# Tuning a nanobody against ribosomal RNA large subunit methyltransferase H

The target, ribosomal RNA large subunit methyltransferase H: MKIKIIVVGKLKGFATVAVQEYLKMLQGYSRIQIVQVKGSTYLDSSCDEHLLNQEAEQVMKHLKDDYVILLDERGKEYDSIGFAKHFEGLLALPKSLVFVIGGPFGVSETLRKRADEMISLSKLTFTHQLAVVVLLEQLLRAFKIINNEKYHY

The starting nanobody, numbered sequentially along its chain: EVQLVESGGGLVQPGGSLRLSCAASGFTFSKATMSWVRQAPGKGLEWIGVIRPNGDITYNPSLKSLVTISRDNSKNTLYLQMNSLRAEDTATYYCARLPRYGPGSSGDDENIWGQGTTVTVSS

A model of the two together, with the target as the first chain:
């Protein structure tokens, strides 16, 4: 199984270490590729739709005929068991799965329309770096649930 | 050679029922996790449900009340029973075998798919 995670922005420092550890644990289950695309520079706290569209163009370059899951606070929420069951259903699809994590102001409408679904990891706000780490944890957990493996706390 | 062949599609009136079959060969069906997936014209793919070797089933919540998945390991056949069909259930329905995941897998994630069978719900 190939899974791609596209993140708007760079992974640095602690996030790089955490991602590598999760990828090592996941390699027995799936081949996961992390793709970092250039994030826009926002002058202050204001959102600029033009900048969001530029980010969307960078993301689109990495999409083919994929099943695209957008991580967005407005997406459907799951508990761990529910996510694992849904993820198992998505694994039945004849498409590669691509998860997209947008920048600080979310994503453009164009990217939302391209997405096949939206999932929320939490009502809480995460940085893009933490969101990648949380996603990898949830994928590992989902694979363990699918395989009826013991779950560690 | 691994094969999945769907059958039982056709034209059905709204409110009607239909049972789809998927004949499997070339692998140990009783040990496989199987699934039904559909694609309506001009729409994206939608998974319907997953049935495990032990008979446990996970349904897509949006479809749970409309479908029943079953398997007959003695006939290497997967079934999809659909009731109270609506025009929006018009789609091509595919049988799929999920790959195995976990230790010893090379991360190879290829499913096996059938050619699909078309269901049209129309007056």
């Amino acid at each position: 199984m190939k899974i791609k995670i596209i993140v708007v922005g760079k992974l640095k420092g602690f996030a790089t270490v955490a991602v590598q550890e999760y990828l090592k644990m996941l390699q027995g289950y799936s081949r996961i590729q992390i793709v970092q695309v250039k994030g826009s520079t926002y002058l202050d706290s204001s959102c600029d739709e033009h900048l969001l569209n530029q980010e969307a163009e960078q993301v689109m370059k990495h999409l083919k005929d994929d099943y695209v899951i957008l991580l967005d606070e407005r997406g459907k929420e799951y508990d761990s068991i529910g996510f694992a069951k849904h993820f198992e259903g998505l694994l039945a699809l004849p498409k590669s799965l691509v998860f997209v994590i947008g920048g600080p102001f979310g994503v453009s409408e164009t990217l939302r329309k391209r997405a096949d679904e939206m999932i929320s990891l939490s009502k809480l706000t995460f940085t893009h770096q933490l969101a990648v780490v949380v996603l990898l944890e949830q994928l590992l957990r989902a694979f363990k649930i699918i395989n009826n493996e013991k779950y560690h706390y | 050679e691994v094969q999945l062949v769907e059958s039982g599609g056709g034209l059905v009136q709204p409110g009607g029922s239909l049972r789809l079959s998927c004949a499997a060969s070339g692998f140990t069906f009783s040990k496989a996790t199987m699934s039904w997936v559909r694609q309506a014209p001009g729409k994206g793919l939608e998974w319907i449900g997953v049935i495990r070797p032990n008979g446990d089933i996970t349904y897509n919540p949006s479809l749970k009340s409309l479908v029943t998945i079953s398997r007959d390991n003695s006939k290497n056949t997967l079934y999809l029973q659909m009731n109270s069909l609506r025009a929006e259930d018009t789609a091509t329905y595919y049988c799929a075998r999920l790959p195995r995941y976990g230790p010893g897998s090379s991360g190879d994630d290829e499913n096996i798919w059938g050619q699909g069978t078309t269901v049209t719900v129309s007056s």

All structures and binding outcomes here are computational predictions, and none comes from an assay.

## Round 1: P103R + D109G

The predicted effect of P103R + D109G on binding was neutral. In the binder's CDR3 loop, P103 had rested against target Y29, whereas arginine made a backbone-to-backbone hydrogen bond with target G28. Binder D109 had only grazed target M1, and glycine formed a backbone hydrogen bond with it. The new bonds may simply have offset the lost packing. The starting design remained the template, the best design so far and the base for further mutations.

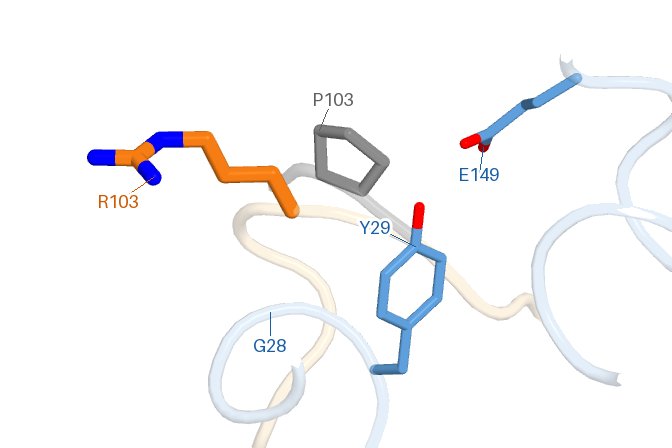
P103R, with the old side chain in gray, the new one in orange, and target G28, Y29 and E149 in blue. The close-ups each come from a single predicted structure, whose polar contacts are dashed; only those that persist from model to model count as bonds in the text.

## Round 2: Y101E + D109S

Where Y101E + D109S was made, predicted affinity fell sharply. Y101, in the binder's CDR3, had lain against target L91 and F143 and made a backbone hydrogen bond to target N147, while binder D109 was peripheral. The variant could not be placed reliably on the target. A likely reason is that charged glutamate is a poor substitute for an aromatic ring beside nonpolar residues. Neither mutation was kept.

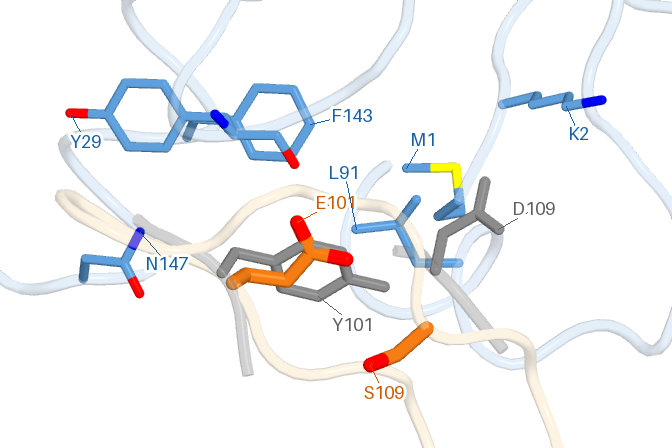
Y101E + D109S beside target M1, K2, Y29, L91, F143 and N147.

## Round 3: Y101D + N111V

The modelled interaction between the target and the Y101D + N111V variant suffered badly. No dependable binding mode emerged. Aspartate put a short, charged group where the binder's tyrosine had met target L91 and F143. Further along CDR3, valine removed the amide of N111, a residue that had hydrogen-bonded to the backbone of target L91. Either change could have hurt, and the template stood.

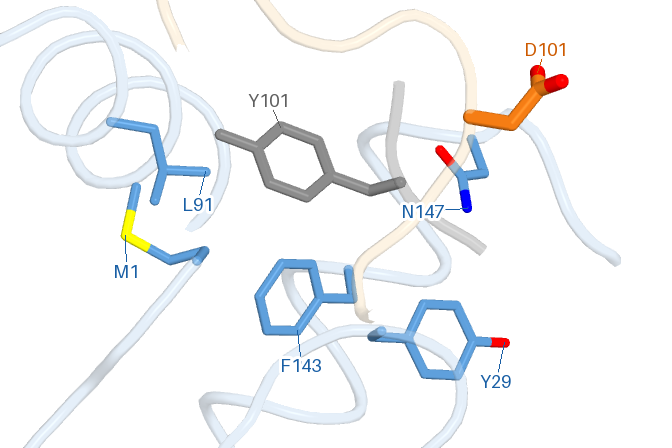
Y101D laid onto the earlier design's pose, near target M1, Y29, L91, F143 and N147.

## Round 4: D109W + N111L

The D109W + N111L variant's predicted grip on the target was tighter than before. Binder position 111 gave up its hydrogen bond to target L91 and instead packed against target A92 and P94, nonpolar neighbours that suit leucine. Binder W109 found no lasting partner in place of aspartate's faint touch on target M1.

Elsewhere, binder Y101 gained a hydrogen bond to the backbone of target M1, and the binder's framework residue W113 lost contact with target L93. The contacts suggest leucine helped, though the mutations were not tested apart. Both entered the template.

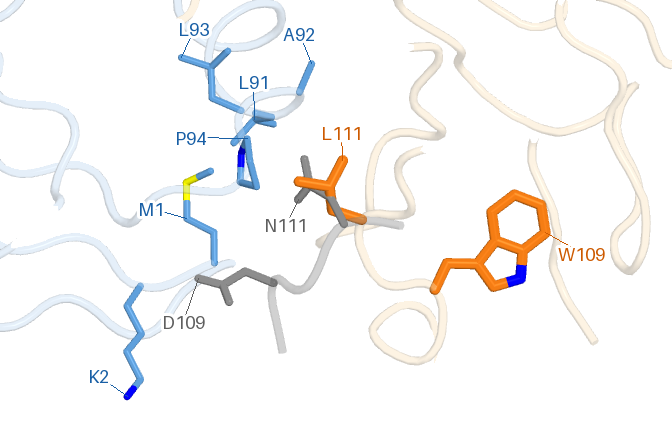
N111L + D109W with target M1, K2, L91, A92, L93 and P94.

## Round 5: L98W + Y101W

The computed binding call for L98W + Y101W was a heavy loss. In the template's CDR3, L98 fitted against target E88, L91 and A92, while Y101 touched target M1, Y29, L91 and F143. With tryptophan at both sites, the complex became uncertain. Tryptophan is amply hydrophobic, so its bulk or shape may have been the problem. The pair was dropped.

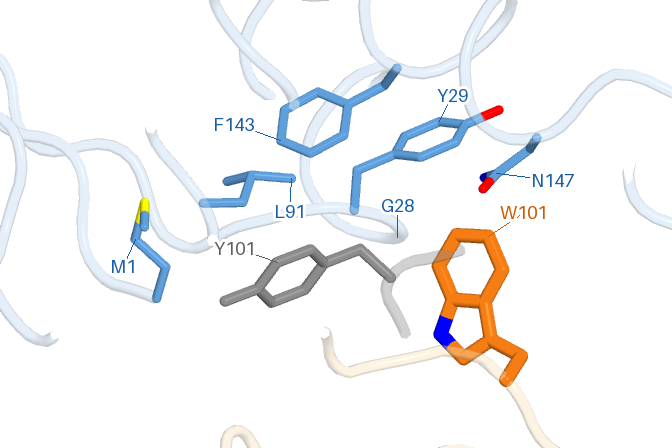
Y101W superimposed on the earlier design's pose, among target M1, G28, Y29, L91, F143 and N147.

## Round 6: P53M + P99I

P53M + P99I had a strongly negative effect on predicted binding. Binder P53, in CDR2, had made no steady contact, and P99, in CDR3, had only brushed target L91. Those contacts do not explain why the variant lacked a reliable pose. Proline restricts the backbone, so one or both may have held a loop in shape. The template kept its prolines.

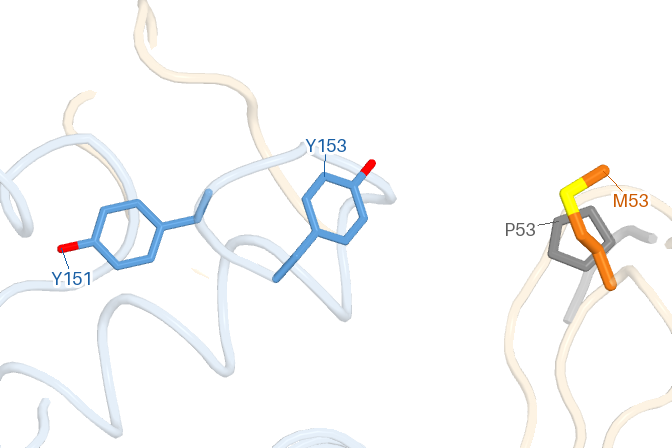
P53M shown with target Y151 and Y153.

## Round 7: N54D + L111N

With N54D + L111N, the binder's predicted affinity dropped. Position 54, in its CDR2, had no stable target contact before or after. Restoring asparagine at 111 recovered the hydrogen bond to target L91 but sacrificed packing on target A92 and P94, and binder Y101 lost its bond to target M1. This suggests that nonpolar packing is worth more here than the polar contact, although the new charge at 54 may also have mattered. The template was unchanged.

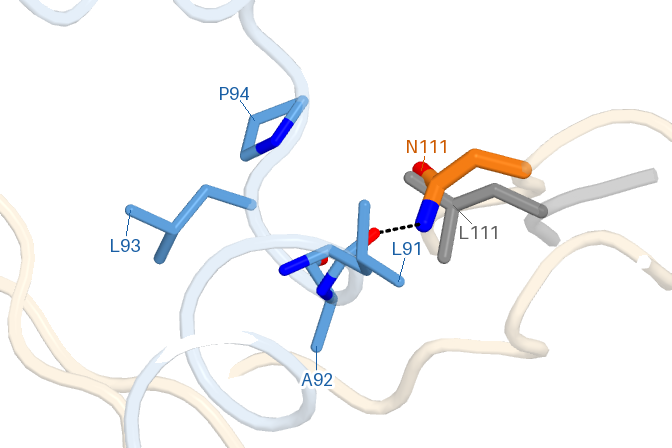
L111N next to target L91, A92, L93 and P94.

## Round 8: N54M + L111W

The target's predicted interaction with the N54M + L111W variant deteriorated greatly. The binder no longer settled into a credible position. Since its N54 had held no steady contact, suspicion falls mainly on tryptophan, which may be too large for leucine's place against target A92 and P94. Neither mutation went forward.

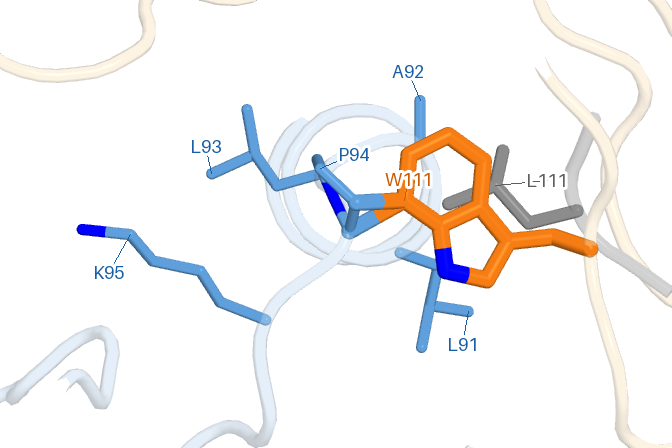
L111W alongside the target stretch from L91 to K95.

## Round 9: T33F + L111V

The T33F + L111V variant's modelled grip was far looser than the template's. Binder position 33, in CDR1, only skimmed target E88 with either side chain. Valine, shorter than leucine, lost the packing on target A92 and P94 and barely reached target L91 and A92. The hydrogen bonds from binder Y101 to target M1 and binder W113 to target A92 also disappeared.

Binder T58 gained a hydrogen bond to target E88, and binder W109 settled against target Y29 and S30, apparently without making up the difference. Position 111 seems to need reach as well as hydrophobicity. The template stayed.

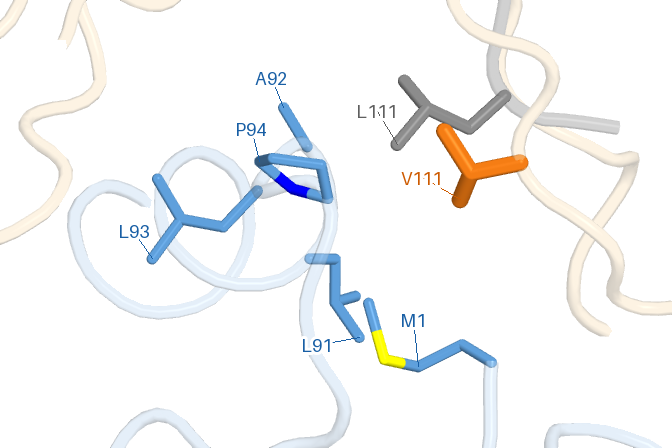
L111V with target M1, L91, A92, L93 and P94.

## Round 10: V50Q + Y101T

For V50Q + Y101T, the predicted binding call was a large loss. No trustworthy arrangement of the complex appeared. Binder V50, in CDR2, had leaned on target E88, and glutamine is longer and more polar. Threonine is probably too small to span target M1, Y29, L91 and F143 as tyrosine had. The two effects could not be separated, and both mutations were discarded.

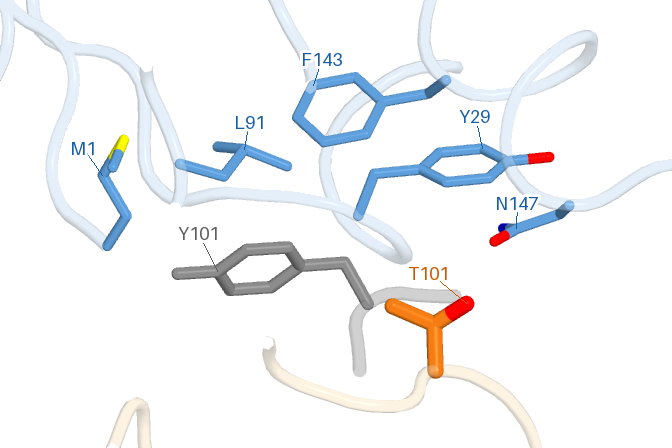
Y101T placed on the earlier design's pose, with target M1, Y29, L91, F143 and N147.

## Round 11: S35H + V50H

The computed effect of S35H + V50H on binding was severely negative. Binder S35, in CDR1, had lightly touched target A92, and binder V50 had sat against target E88. The variant's placement was unresolved, perhaps because rings in place of these compact side chains crowded the target helix. The template held.

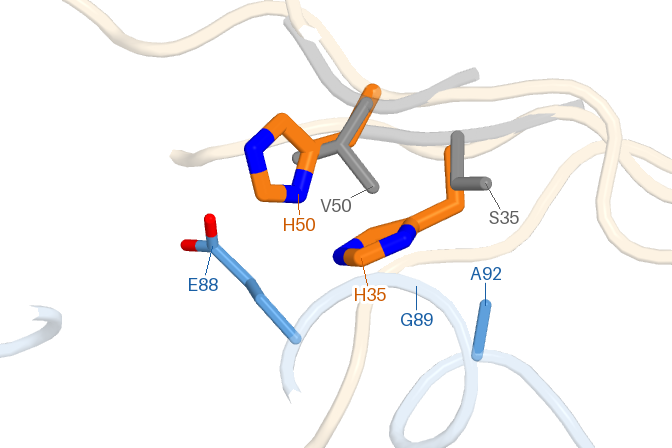
V50H + S35H overlaid on the earlier design's pose, facing target E88, G89 and A92.

## Round 12: T33E + Y101H

Where T33E + Y101H was introduced, expected affinity plunged. There was no convincing pose to inspect. Glutamate at binder position 33 may have been repelled by nearby target E88. Histidine retained a ring at 101, but a smaller, more polar one that may cover target L91 and F143 less well. Neither was retained.

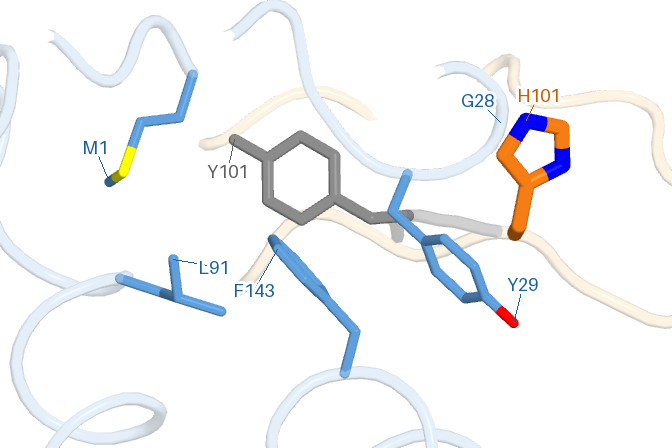
Y101H mapped onto the earlier design's pose, near target M1, G28, Y29, L91 and F143.

## Round 13: L98I + P103H

The predicted interaction between the target and the L98I + P103H variant benefited. In the binder's CDR3, isoleucine kept leucine's contacts with target L91 and A92 but let go of target E88. Histidine packed against target N147, where proline had met target Y29.

Binder Y101 lost its packing on target L91 and its hydrogen bond to target M1, so neither appears essential. Isoleucine may fit the nonpolar patch more neatly, or histidine may suit its polar neighbour, but the gain belongs to the pair. This variant became the template.

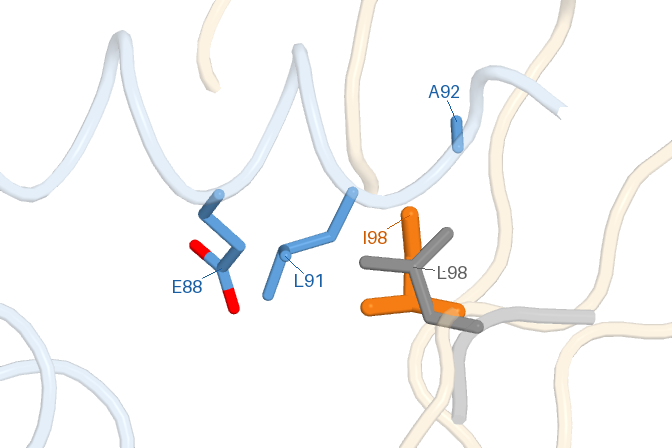
L98I beside target E88, L91 and A92.

## Round 14: H103G + L111P

The H103G + L111P variant's hold on the target was predicted to be much weaker than before. Glycine replaced histidine's packing on target N147 with only glancing contacts to target Y29, N147 and E149. Proline made no steady contact where leucine had met target A92 and P94.

The losses spread: binder V37 came away from target A92, and binder I98 and P99 from target L91. Glycine loosens a backbone and proline constrains it, so CDR3 may have changed shape. The template was left as it was.

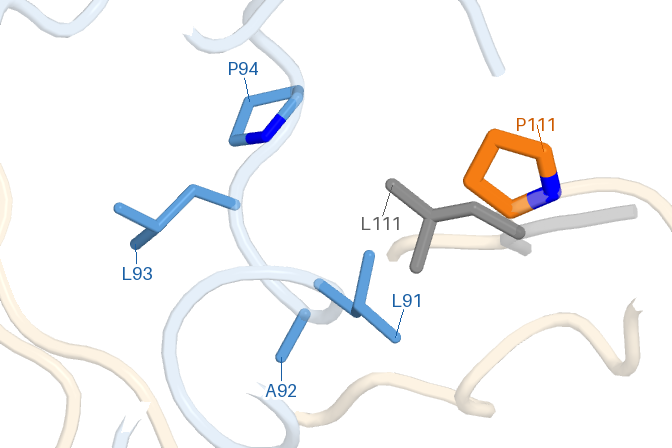
L111P with target L91, A92, L93 and P94.

## Round 15: R52K + Y101R

The modelled binding call for R52K + Y101R was a steep loss. Lysine in the binder's CDR2 preserved the salt bridge to target E88 and added a hydrogen bond to the backbone of target I146. Arginine at 101 abandoned tyrosine's contacts with target M1, Y29, F143 and N147, instead touching and hydrogen-bonding to target G28.

Binder G102 lost its own backbone bond to target G28, and binder H103 left target N147, although binder I98 gained contact with target E88. Losing the aromatic ring looks the likelier cause. Neither mutation was adopted.

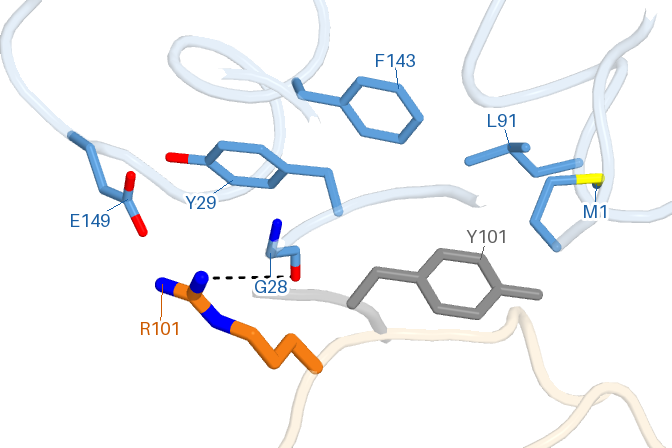
Y101R among target M1, G28, Y29, L91, F143 and E149.

## The final design

The best design came from round 13 and carried L98I + P103H + D109W + N111L, all in CDR3. Its predicted binding was far better than the start's, with a confidently modelled interface.

Its sequence: EVQLVESGGGLVQPGGSLRLSCAASGFTFSKATMSWVRQAPGKGLEWIGVIRPNGDITYNPSLKSLVTISRDNSKNTLYLQMNSLRAEDTATYYCARIPRYGHGSSGDWELIWGQGTTVTVSS

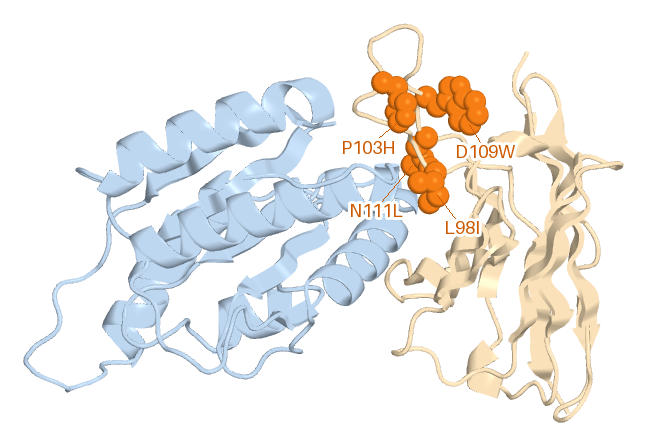
The whole final complex, with the target in pale blue, the binder in pale orange and the side chains that differ from the start as orange spheres.

## What this target wants from a binder

The predictions favor medium-sized nonpolar side chains against the target's L91 to P94 stretch, where a helix gives way to a loop. Binder I98 and L111 filled that role, supported by P99 and framework V37, L45 and W113. At 111, variants with asparagine, valine, proline or tryptophan all fared worse than their leucine templates.

They also favor tyrosine at binder position 101, against target M1, Y29 and F143. Every variant that replaced it did far worse, though each carried a second mutation. Next to it, binder G102 bonded to the backbone of target G28, and binder H103 rested on target N147.

Along the target helix, the favored arrangement has a positive charge at binder position 52 and a compact V50, both meeting target E88. Binder W47 covers target H86 and G89, and binder T58 meets target K85.

The same paired mutations argue for caution with extra bulk at binder positions 35, 50, 98 and 111, with negative charge near target E88, and with replacing binder prolines 53 and 99, which may matter more for loop shape than for contact.